Biochemist: Our target is a barstar (barnase inhibitor) domain-containing protein from Zoogloeaceae, possibly just one domain of it, and we start from a 91-residue minibinder.

Target: MTPAPAHDTLPALLANPARAGVRPLPPGTAANLKAAALQLGFHTAEIDLAACPDKAEVLRAFETAFALPDWFGHNWDALSDCLADLSWLQRPGYLLLAQGGSGLRTRSPETLDTLLDILRDASRGWAQDAVPFWVFLDLGNPPVEGKVQAR

Starting binder: MSKLLERLERYRKAGKPIRIVAVDPKDGSFWEYYLSDDGKARKVDEPPRPDLDVLAVAPYDPSKSPEENIREARRRFWRQVRKARREAAAQ

In silico complex, binder last:
Amino acid sequence: MTPAPAHDTLPALLANPARAGVRPLPPGTAANLKAAALQLGFHTAEIDLAACPDKAEVLRAFETAFALPDWFGHNWDALSDCLADLSWLQRPGYLLLAQGGSGLRTRSPETLDTLLDILRDASRGWAQDAVPFWVFLDLGNPPVEGKVQAR
Amino acid sequence: MSKLLERLERYRKAGKPIRIVAVDPKDGSFWEYYLSDDGKARKVDEPPRPDLDVLAVAPYDPSKSPEENIREARRRFWRQVRKARREAAAQ
Repeated sequence: MTPAPAHDTLPALLANPARAGVRPLPPGTAANLKAAALQLGFHTAEIDLAACPDKAEVLRAFETAFALPDWFGHNWDALSDCLADLSWLQRPGYLLLAQGGSGLRTRSPETLDTLLDILRDASRGWAQDAVPFWVFLDLGNPPVEGKVQAR
Repeated sequence: MSKLLERLERYRKAGKPIRIVAVDPKDGSFWEYYLSDDGKARKVDEPPRPDLDVLAVAPYDPSKSPEENIREARRRFWRQVRKARREAAAQ
């Protein structure tokens, strides 16, 4: 599909907190997104959702990807609090690339829906503070009936 | 705001759970929550003393569920923390 209207460069797009959010991961773009985020000094996290059959494995993946602290409680509220804090990283922005999500969507749509709500809330919270928090998700299927399933 | 960051640091170094209180500003009734815990709200009989074991205070809206109030209180707390950090970094 048509890419978003151009900013001058991919780093310029990623640096804009008003544009940040939860988006589909366009095919073949992960390396370019990661390189742009690294250029900006962002924390980059990659998660393989295909290795996450349930809530517990999703939480462990985030624990590793965001270096969550020892007091992380391994539940959704704890994840939400940690993603709103990130003081142990203290970066000008954040990029999460999550791949392999089609299996999780099929096996546990409730788990995926809860995760997406948390990520959207985190992105909105950081945007209020002019910090971009980007999430690019590969969930396998294109949107049905024109609805955007996971942005 | 610098006091907020000092209190937060102190709690984390001590390994204490972080306590948020949501207070109905009209009558002082309130609910307590613990960050990075089970998230359950607990109605309490007395308003919190401002300087005693309370890291943050947020308004409580009785028209919302306890879960909605917890989410809003958490958002307000982290917004305040992030604001305080931005101000400290600009020094």

What is the site like?

Structural biologist: Every structure and outcome here comes from computational prediction, with no assay behind it. The site is largely helical and acidic, with target aspartates D77, D81, D85, D121 and D129, and with target W71 and N75 in an adjoining loop. The binder faces it with the arginines and W78 of helix 2, plus R12 in helix 1 and the loop around S36.

Biochemist: Each design alters the incumbent, our best binder so far. How would you categorise R74P with R85K?

Structural biologist: Affinity-reducing, by prediction. In helix 2, R74 forms a salt bridge with target D81, while R85 pairs with target D85 and hydrogen-bonds to target S87. The variant cannot be placed reliably. Proline removes a charge and may distort the helix, and lysine has less reach than arginine, so either could contribute.

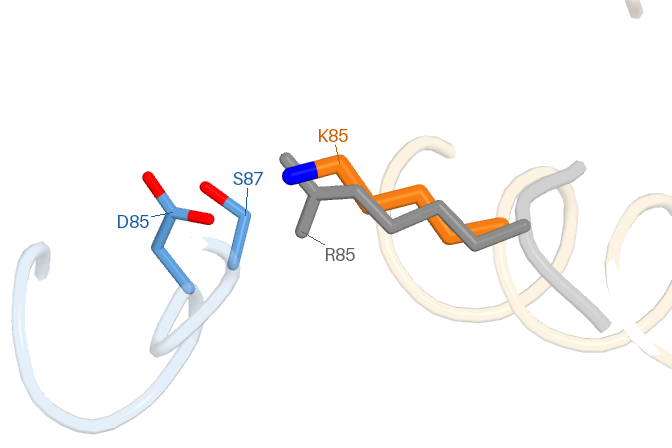
R85K laid onto the earlier pose near target D85 and S87, with the old side chain gray, the new one orange and target residues blue. Here and below, any dashes link polar atoms that lie close in one sampled model; the text follows the consensus of the predictions, so the two can differ.

Biochemist: What is the effect of R75K with W78K on affinity?

Structural biologist: Predicted affinity decreases sharply. In the incumbent, R75 pairs with target D121, and W78 lies against target D81, A84 and D85, hydrogen-bonding to the first. No dependable binding arrangement emerges for the variant. Lysine suits an acidic surface in charge, but probably cannot replace a broad aromatic ring.

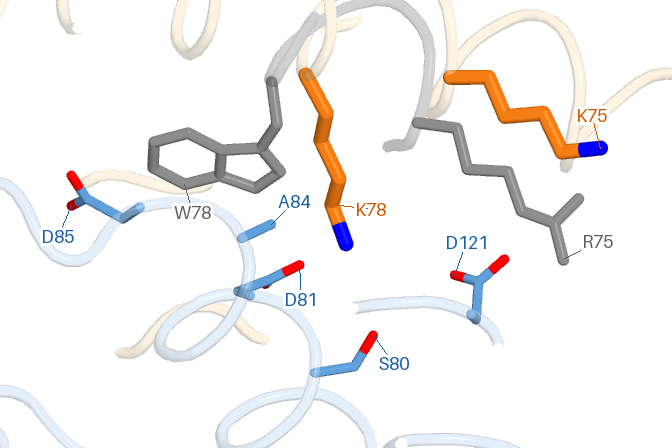
W78K and R75K overlaid on the earlier pose, with target S80, D81, A84, D85 and D121.

Biochemist: Is binding better after R74H with R79L?

Structural biologist: No, it's predicted to be far worse, and the binder's position becomes uncertain. R79 only grazes target Q128 and D129, whereas R74 rests against target D77 and D81. A short, mostly neutral histidine would struggle to keep R74's salt bridge, though the leucine may also cost something.

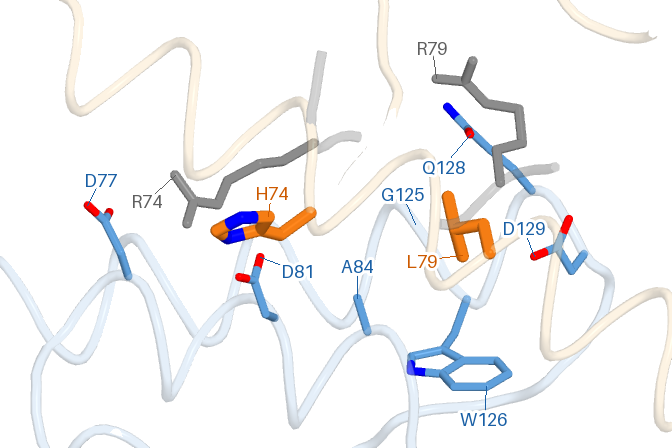
R74H and R79L on the earlier pose, with target residues including D77, D81, Q128 and D129.

Biochemist: Does the design with R12E and R74A bind more tightly than the incumbent?

Structural biologist: No; modelled binding is much weaker. R12 lies against target W71 and forms a salt bridge with target D85. The new contacts are unresolved, but glutamate would set acid against acid, while alanine cannot pair with target D81 as R74 does.

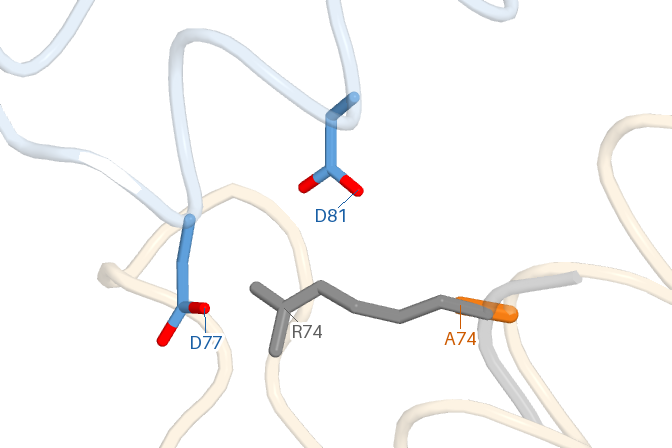
R74A superimposed on the earlier pose beside target D77 and D81.

Biochemist: How do S36N and R85F affect the bound state?

Structural biologist: It is strongly destabilised in the prediction, leaving no trustworthy geometry. Loop residue S36 originally touches target W71 and makes a backbone hydrogen bond to target D81. Asparagine may fit that loop poorly, and phenylalanine cannot reproduce R85's polar links to target D85 and S87.

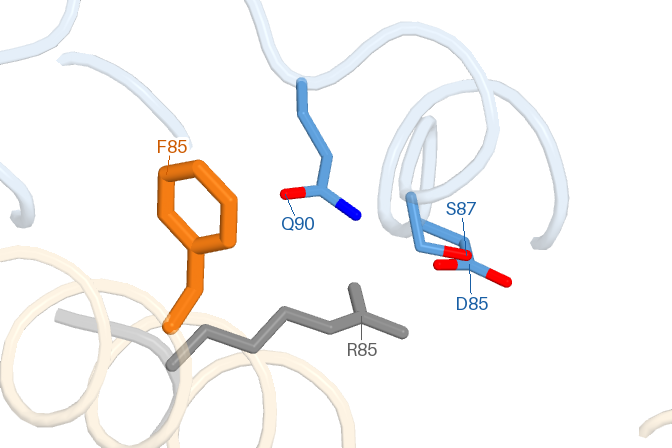
R85F on the earlier pose, with target D85, S87 and Q90.

Biochemist: Is R79H affinity-enhancing, affinity-reducing or affinity-neutral?

Structural biologist: Affinity-enhancing, as computed, so this becomes the incumbent. Histidine, like the arginine before it, only brushes target Q128 and D129 from helix 2. Elsewhere, binder S36 gains a hydrogen bond to target D81. The benefit may be indirect, since the local contacts don't explain it.

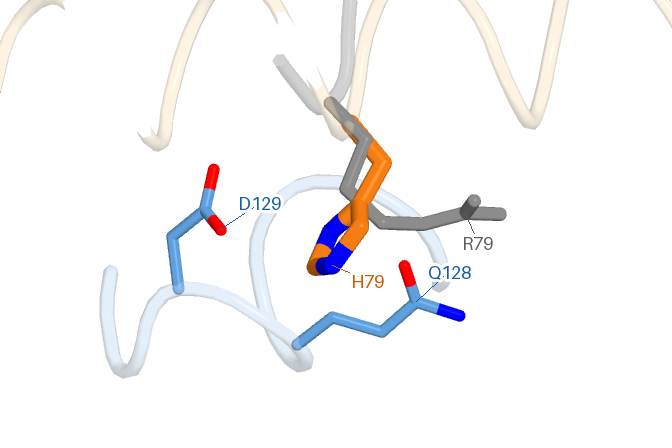
R79H beside target Q128 and D129.

Biochemist: Evaluate S36A with R74N.

Structural biologist: Expected affinity drops steeply. In this incumbent, S36 hydrogen-bonds to target D81 through both backbone and side chain, and R74 forms salt bridges with target D77 and D81. The variant has no clear placement. Losing the hydroxyl and the positive charge together plausibly loosens the hold on those aspartates.

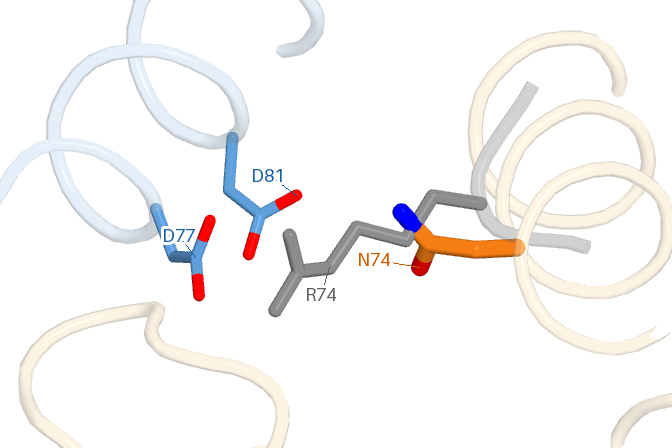
R74N laid onto the earlier pose near target D77 and D81.

Biochemist: Is binding better after Y33F with S36G, or not?

Structural biologist: Better, yes, in the prediction, and both carry forward. Binder position 33, in strand 2, makes no persistent target contact with either ring. G36 gives up serine's contacts with target A78 and D81 and just skims target W76. Its neighbour L35, however, now leans on target W76 and D77, with a backbone hydrogen bond to the latter. Glycine may let the loop resettle, but neither substitution can take sole credit.

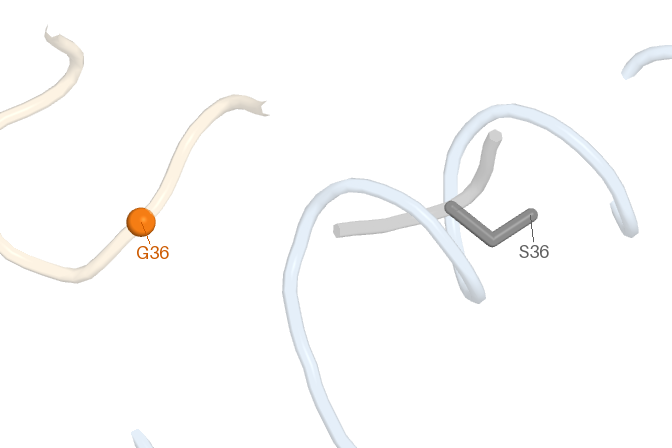
S36G, with the old binder laid onto the new pose.

Biochemist: With I70K and R75Q, does the binder hold the target more tightly?

Structural biologist: Yes, it is predicted to, and both join the incumbent. In helix 2, I70 has no lasting contact, whereas K70 forms a salt bridge with target D77. R75 pairs with target D121 but also sits near the positive target R124; neutral Q75 sheds both interactions and only grazes that aspartate. The added pairing and relief from repulsion could each help. The binder also shifts: L35 trades target W76 and D77 for D81, and the G36 backbone hydrogen-bonds to target N75 and D81.

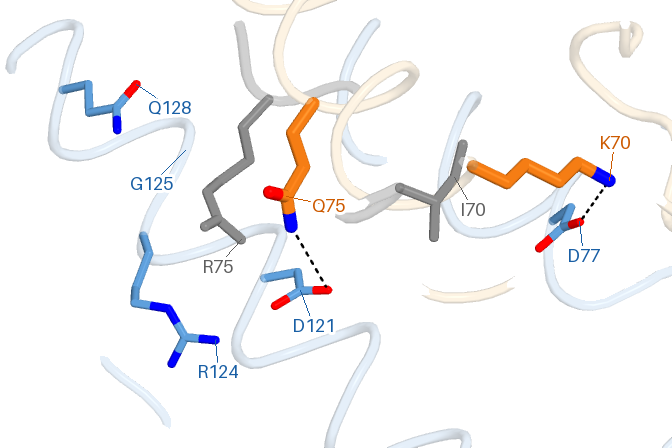
R75Q and I70K with target D77, D121, R124, G125 and Q128.

Biochemist: How would you characterise the impact of G36L with D38H on the bound state?

Structural biologist: The modelled bound state is destabilised. L36 gains packing against target W71 and D81 and keeps the backbone bond to that aspartate, but loses the one to target N75. Binder residue 38 touches that asparagine either way. Leucine's bulk may disturb the loop, although histidine could share the blame.

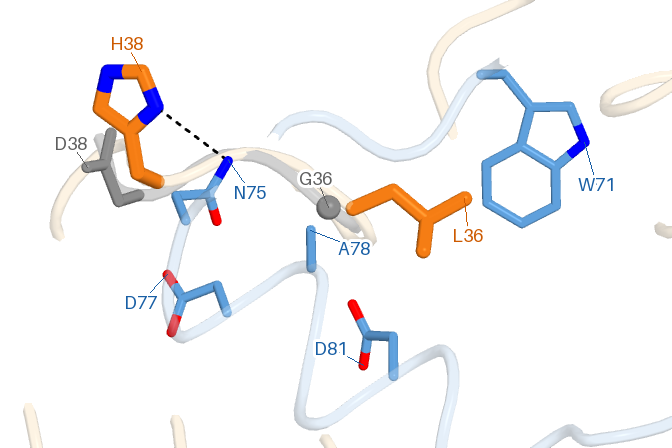
G36L and D38H with target W71, N75, D77, A78 and D81.

Biochemist: Which category fits G39A with P62G?

Structural biologist: Roughly affinity-neutral, by prediction, so the incumbent stays. Both are loop positions without a consistent target contact before or after.

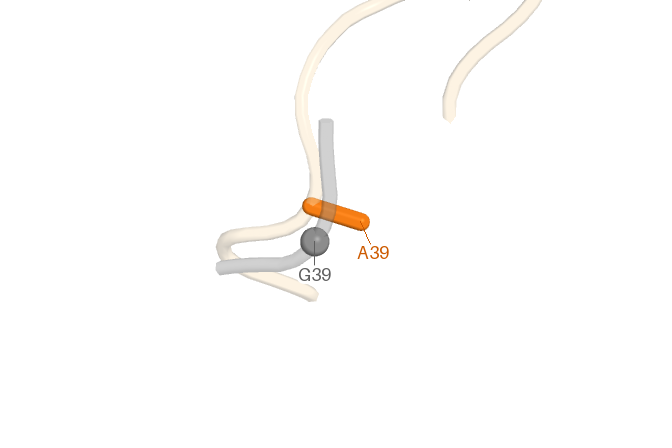
A close-up of G39A in the binder.

Biochemist: What does R12E alone do to affinity?

Structural biologist: Computed affinity falls greatly, and no reliable complex emerges. This isolates the arginine that rests on target W71 and pairs with target D85. Glutamate probably forfeits that packing while replacing attraction with repulsion.

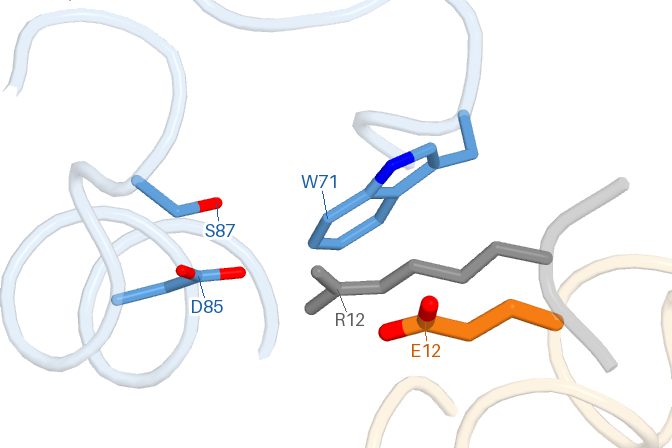
R12E with target W71, D85 and S87.

Biochemist: Does G39A with A41I make binding better?

Structural biologist: Yes, predicted binding improves, and both are kept. Neither loop position engages the target steadily, before or after, so the contacts offer no explanation. G39A also appears in the neutral design with P62G, which hints at isoleucine without isolating it.

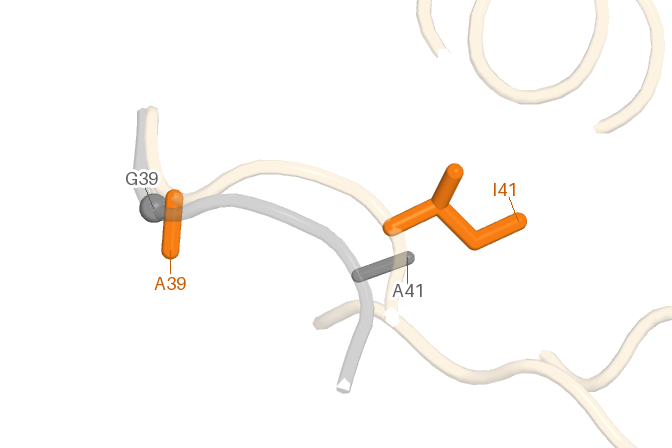
A close-up of G39A and A41I in the binder.

Biochemist: Does R12N with R85Q bind more tightly than the incumbent?

Structural biologist: No; binding is expected to be far weaker. Both arginines form salt bridges with target D85. N12 instead hydrogen-bonds to target D85 and S87, and Q85 has no stable partner. Binder Y11 picks up contact with target W71, but Q75 and H79 lose the hydrogen bonds they make in the incumbent to target D121 and Q128. Neutral amides seem a poor substitute for charge here.

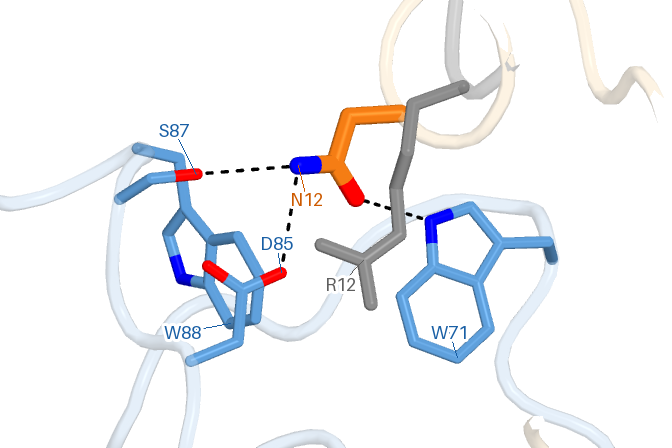
R12N near target W71, D85, S87 and W88, with the old binder laid onto the new pose.

Biochemist: What happens to the bound state with G36S?

Structural biologist: It is essentially unaltered in the model, so glycine stays. Serine keeps the backbone bonds to target N75 and D81, adding a further hydrogen bond to the latter and contact with target A78. Extra contacts need not bring a net gain, perhaps because the hydroxyl must give up water to make them.

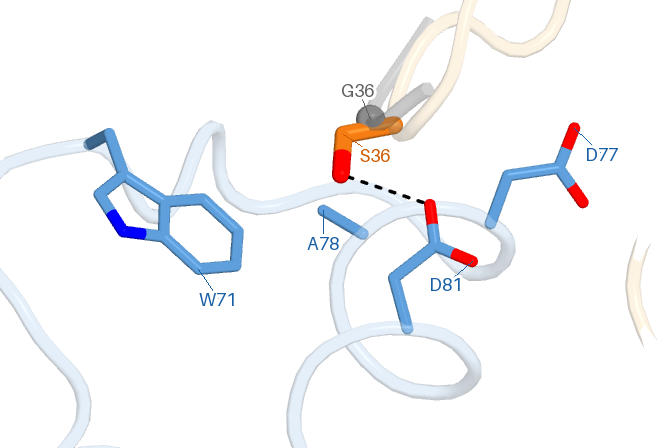
G36S with target W71, D77, A78 and D81.

Biochemist: Categorise W78Y with H79R.

Structural biologist: Affinity-reducing, the prediction says. Tyrosine still covers target D81, A84 and D85 but lacks tryptophan's hydrogen bond to the first. R79 keeps histidine's bond to target Q128 and adds packing there. Elsewhere, R85 gains contact with target S87, Q75 loses its bond to target D121, and R82 stops packing against target G125. The lost hydrogen bonds may matter, but the design also reverses the favourable R79H.

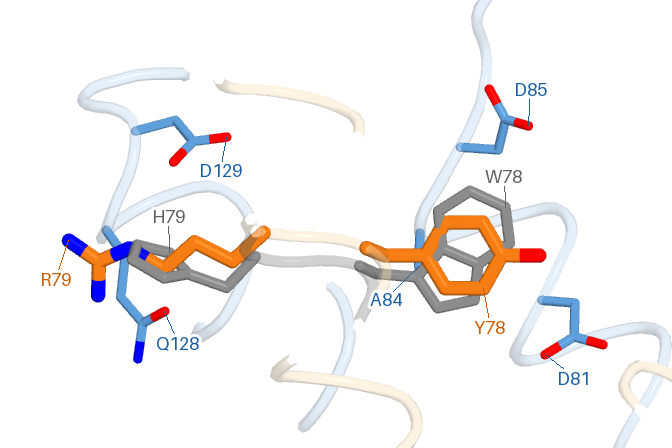
W78Y and H79R with target D81, A84, D85, Q128 and D129.

Biochemist: How does affinity respond to R71E with R85K?

Structural biologist: Modelled affinity decreases dramatically. The incumbent's R71, in helix 2, pairs with target D121, and R85 with target D85. The variant's contacts are uncertain, but glutamate would probably repel its aspartate, and lysine may not match arginine's geometry.

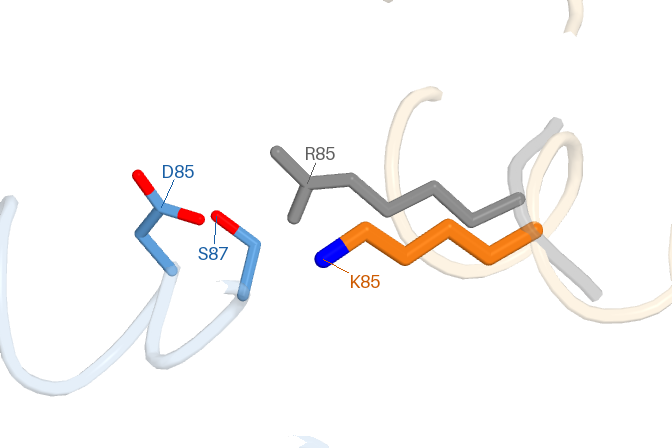
R85K overlaid on the earlier pose beside target D85 and S87.

Biochemist: Is binding better after R74N with W78N?

Structural biologist: No, it's far worse by prediction, with no convincing fit to the target. R74 pairs with target D77 and D81 and touches target S80, while W78 covers the neighbouring surface. Small, neutral asparagines probably replace neither the charge nor the aromatic packing.

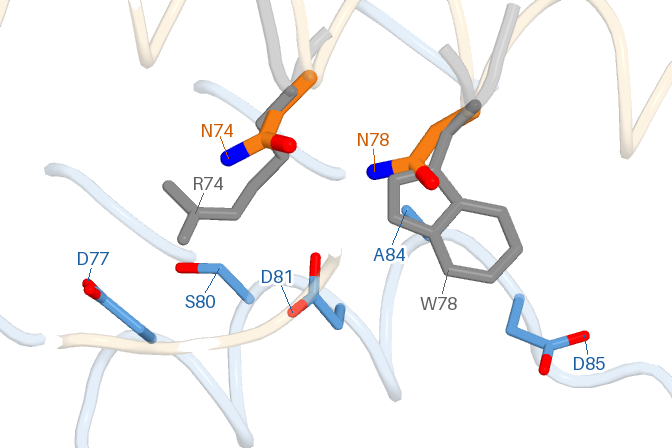
R74N and W78N on the earlier pose, with target D77, S80, D81, A84 and D85.

Biochemist: Which design is best overall?

Structural biologist: The one carrying Y33F, S36G, G39A, A41I, I70K, R75Q and R79H. Its predicted binding is far better than the starting binder's, and its interface is modelled with confidence.

Final binder: MSKLLERLERYRKAGKPIRIVAVDPKDGSFWEFYLGDDAKIRKVDEPPRPDLDVLAVAPYDPSKSPEENKREARQRFWHQVRKARREAAAQ

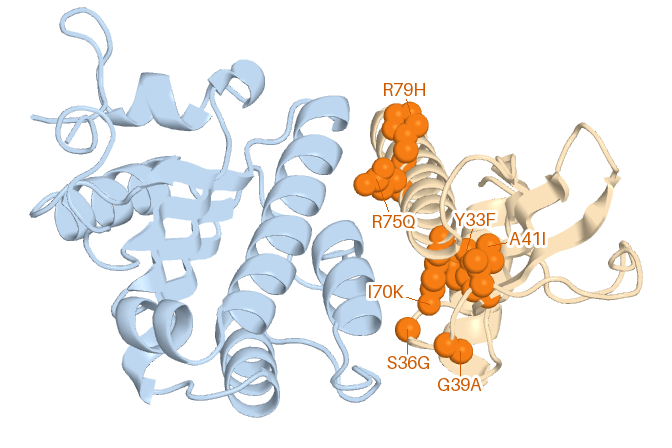
The whole final complex, with the target pale blue, the binder pale orange and side chains that differ from the start as orange spheres.

Biochemist: So what does this target want from a binder?

Structural biologist: The predictions favour long, positive side chains facing its aspartates: binder R12 and R85 at target D85, K70 at target D77, R74 at target D77 and D81, and R71 at target D121. Binder R82 and R86 pair with target D129, though neither is varied. Among these charges, W78 supplies a broad ring and a hydrogen bond to target D81.

More positive charge is not always preferred. Histidine beats arginine at binder position 79, and glutamine at 75, where arginine approaches target R124, does well alongside K70. At binder position 36, glycine or serine lets the backbone reach target N75 and D81.

The predictions argue most directly against an acid at binder position 12. They also disfavour designs that replace R74, W78 or R85, reverse the charge of R71, or put a bulky residue at 36, although those lessons all rest on paired substitutions.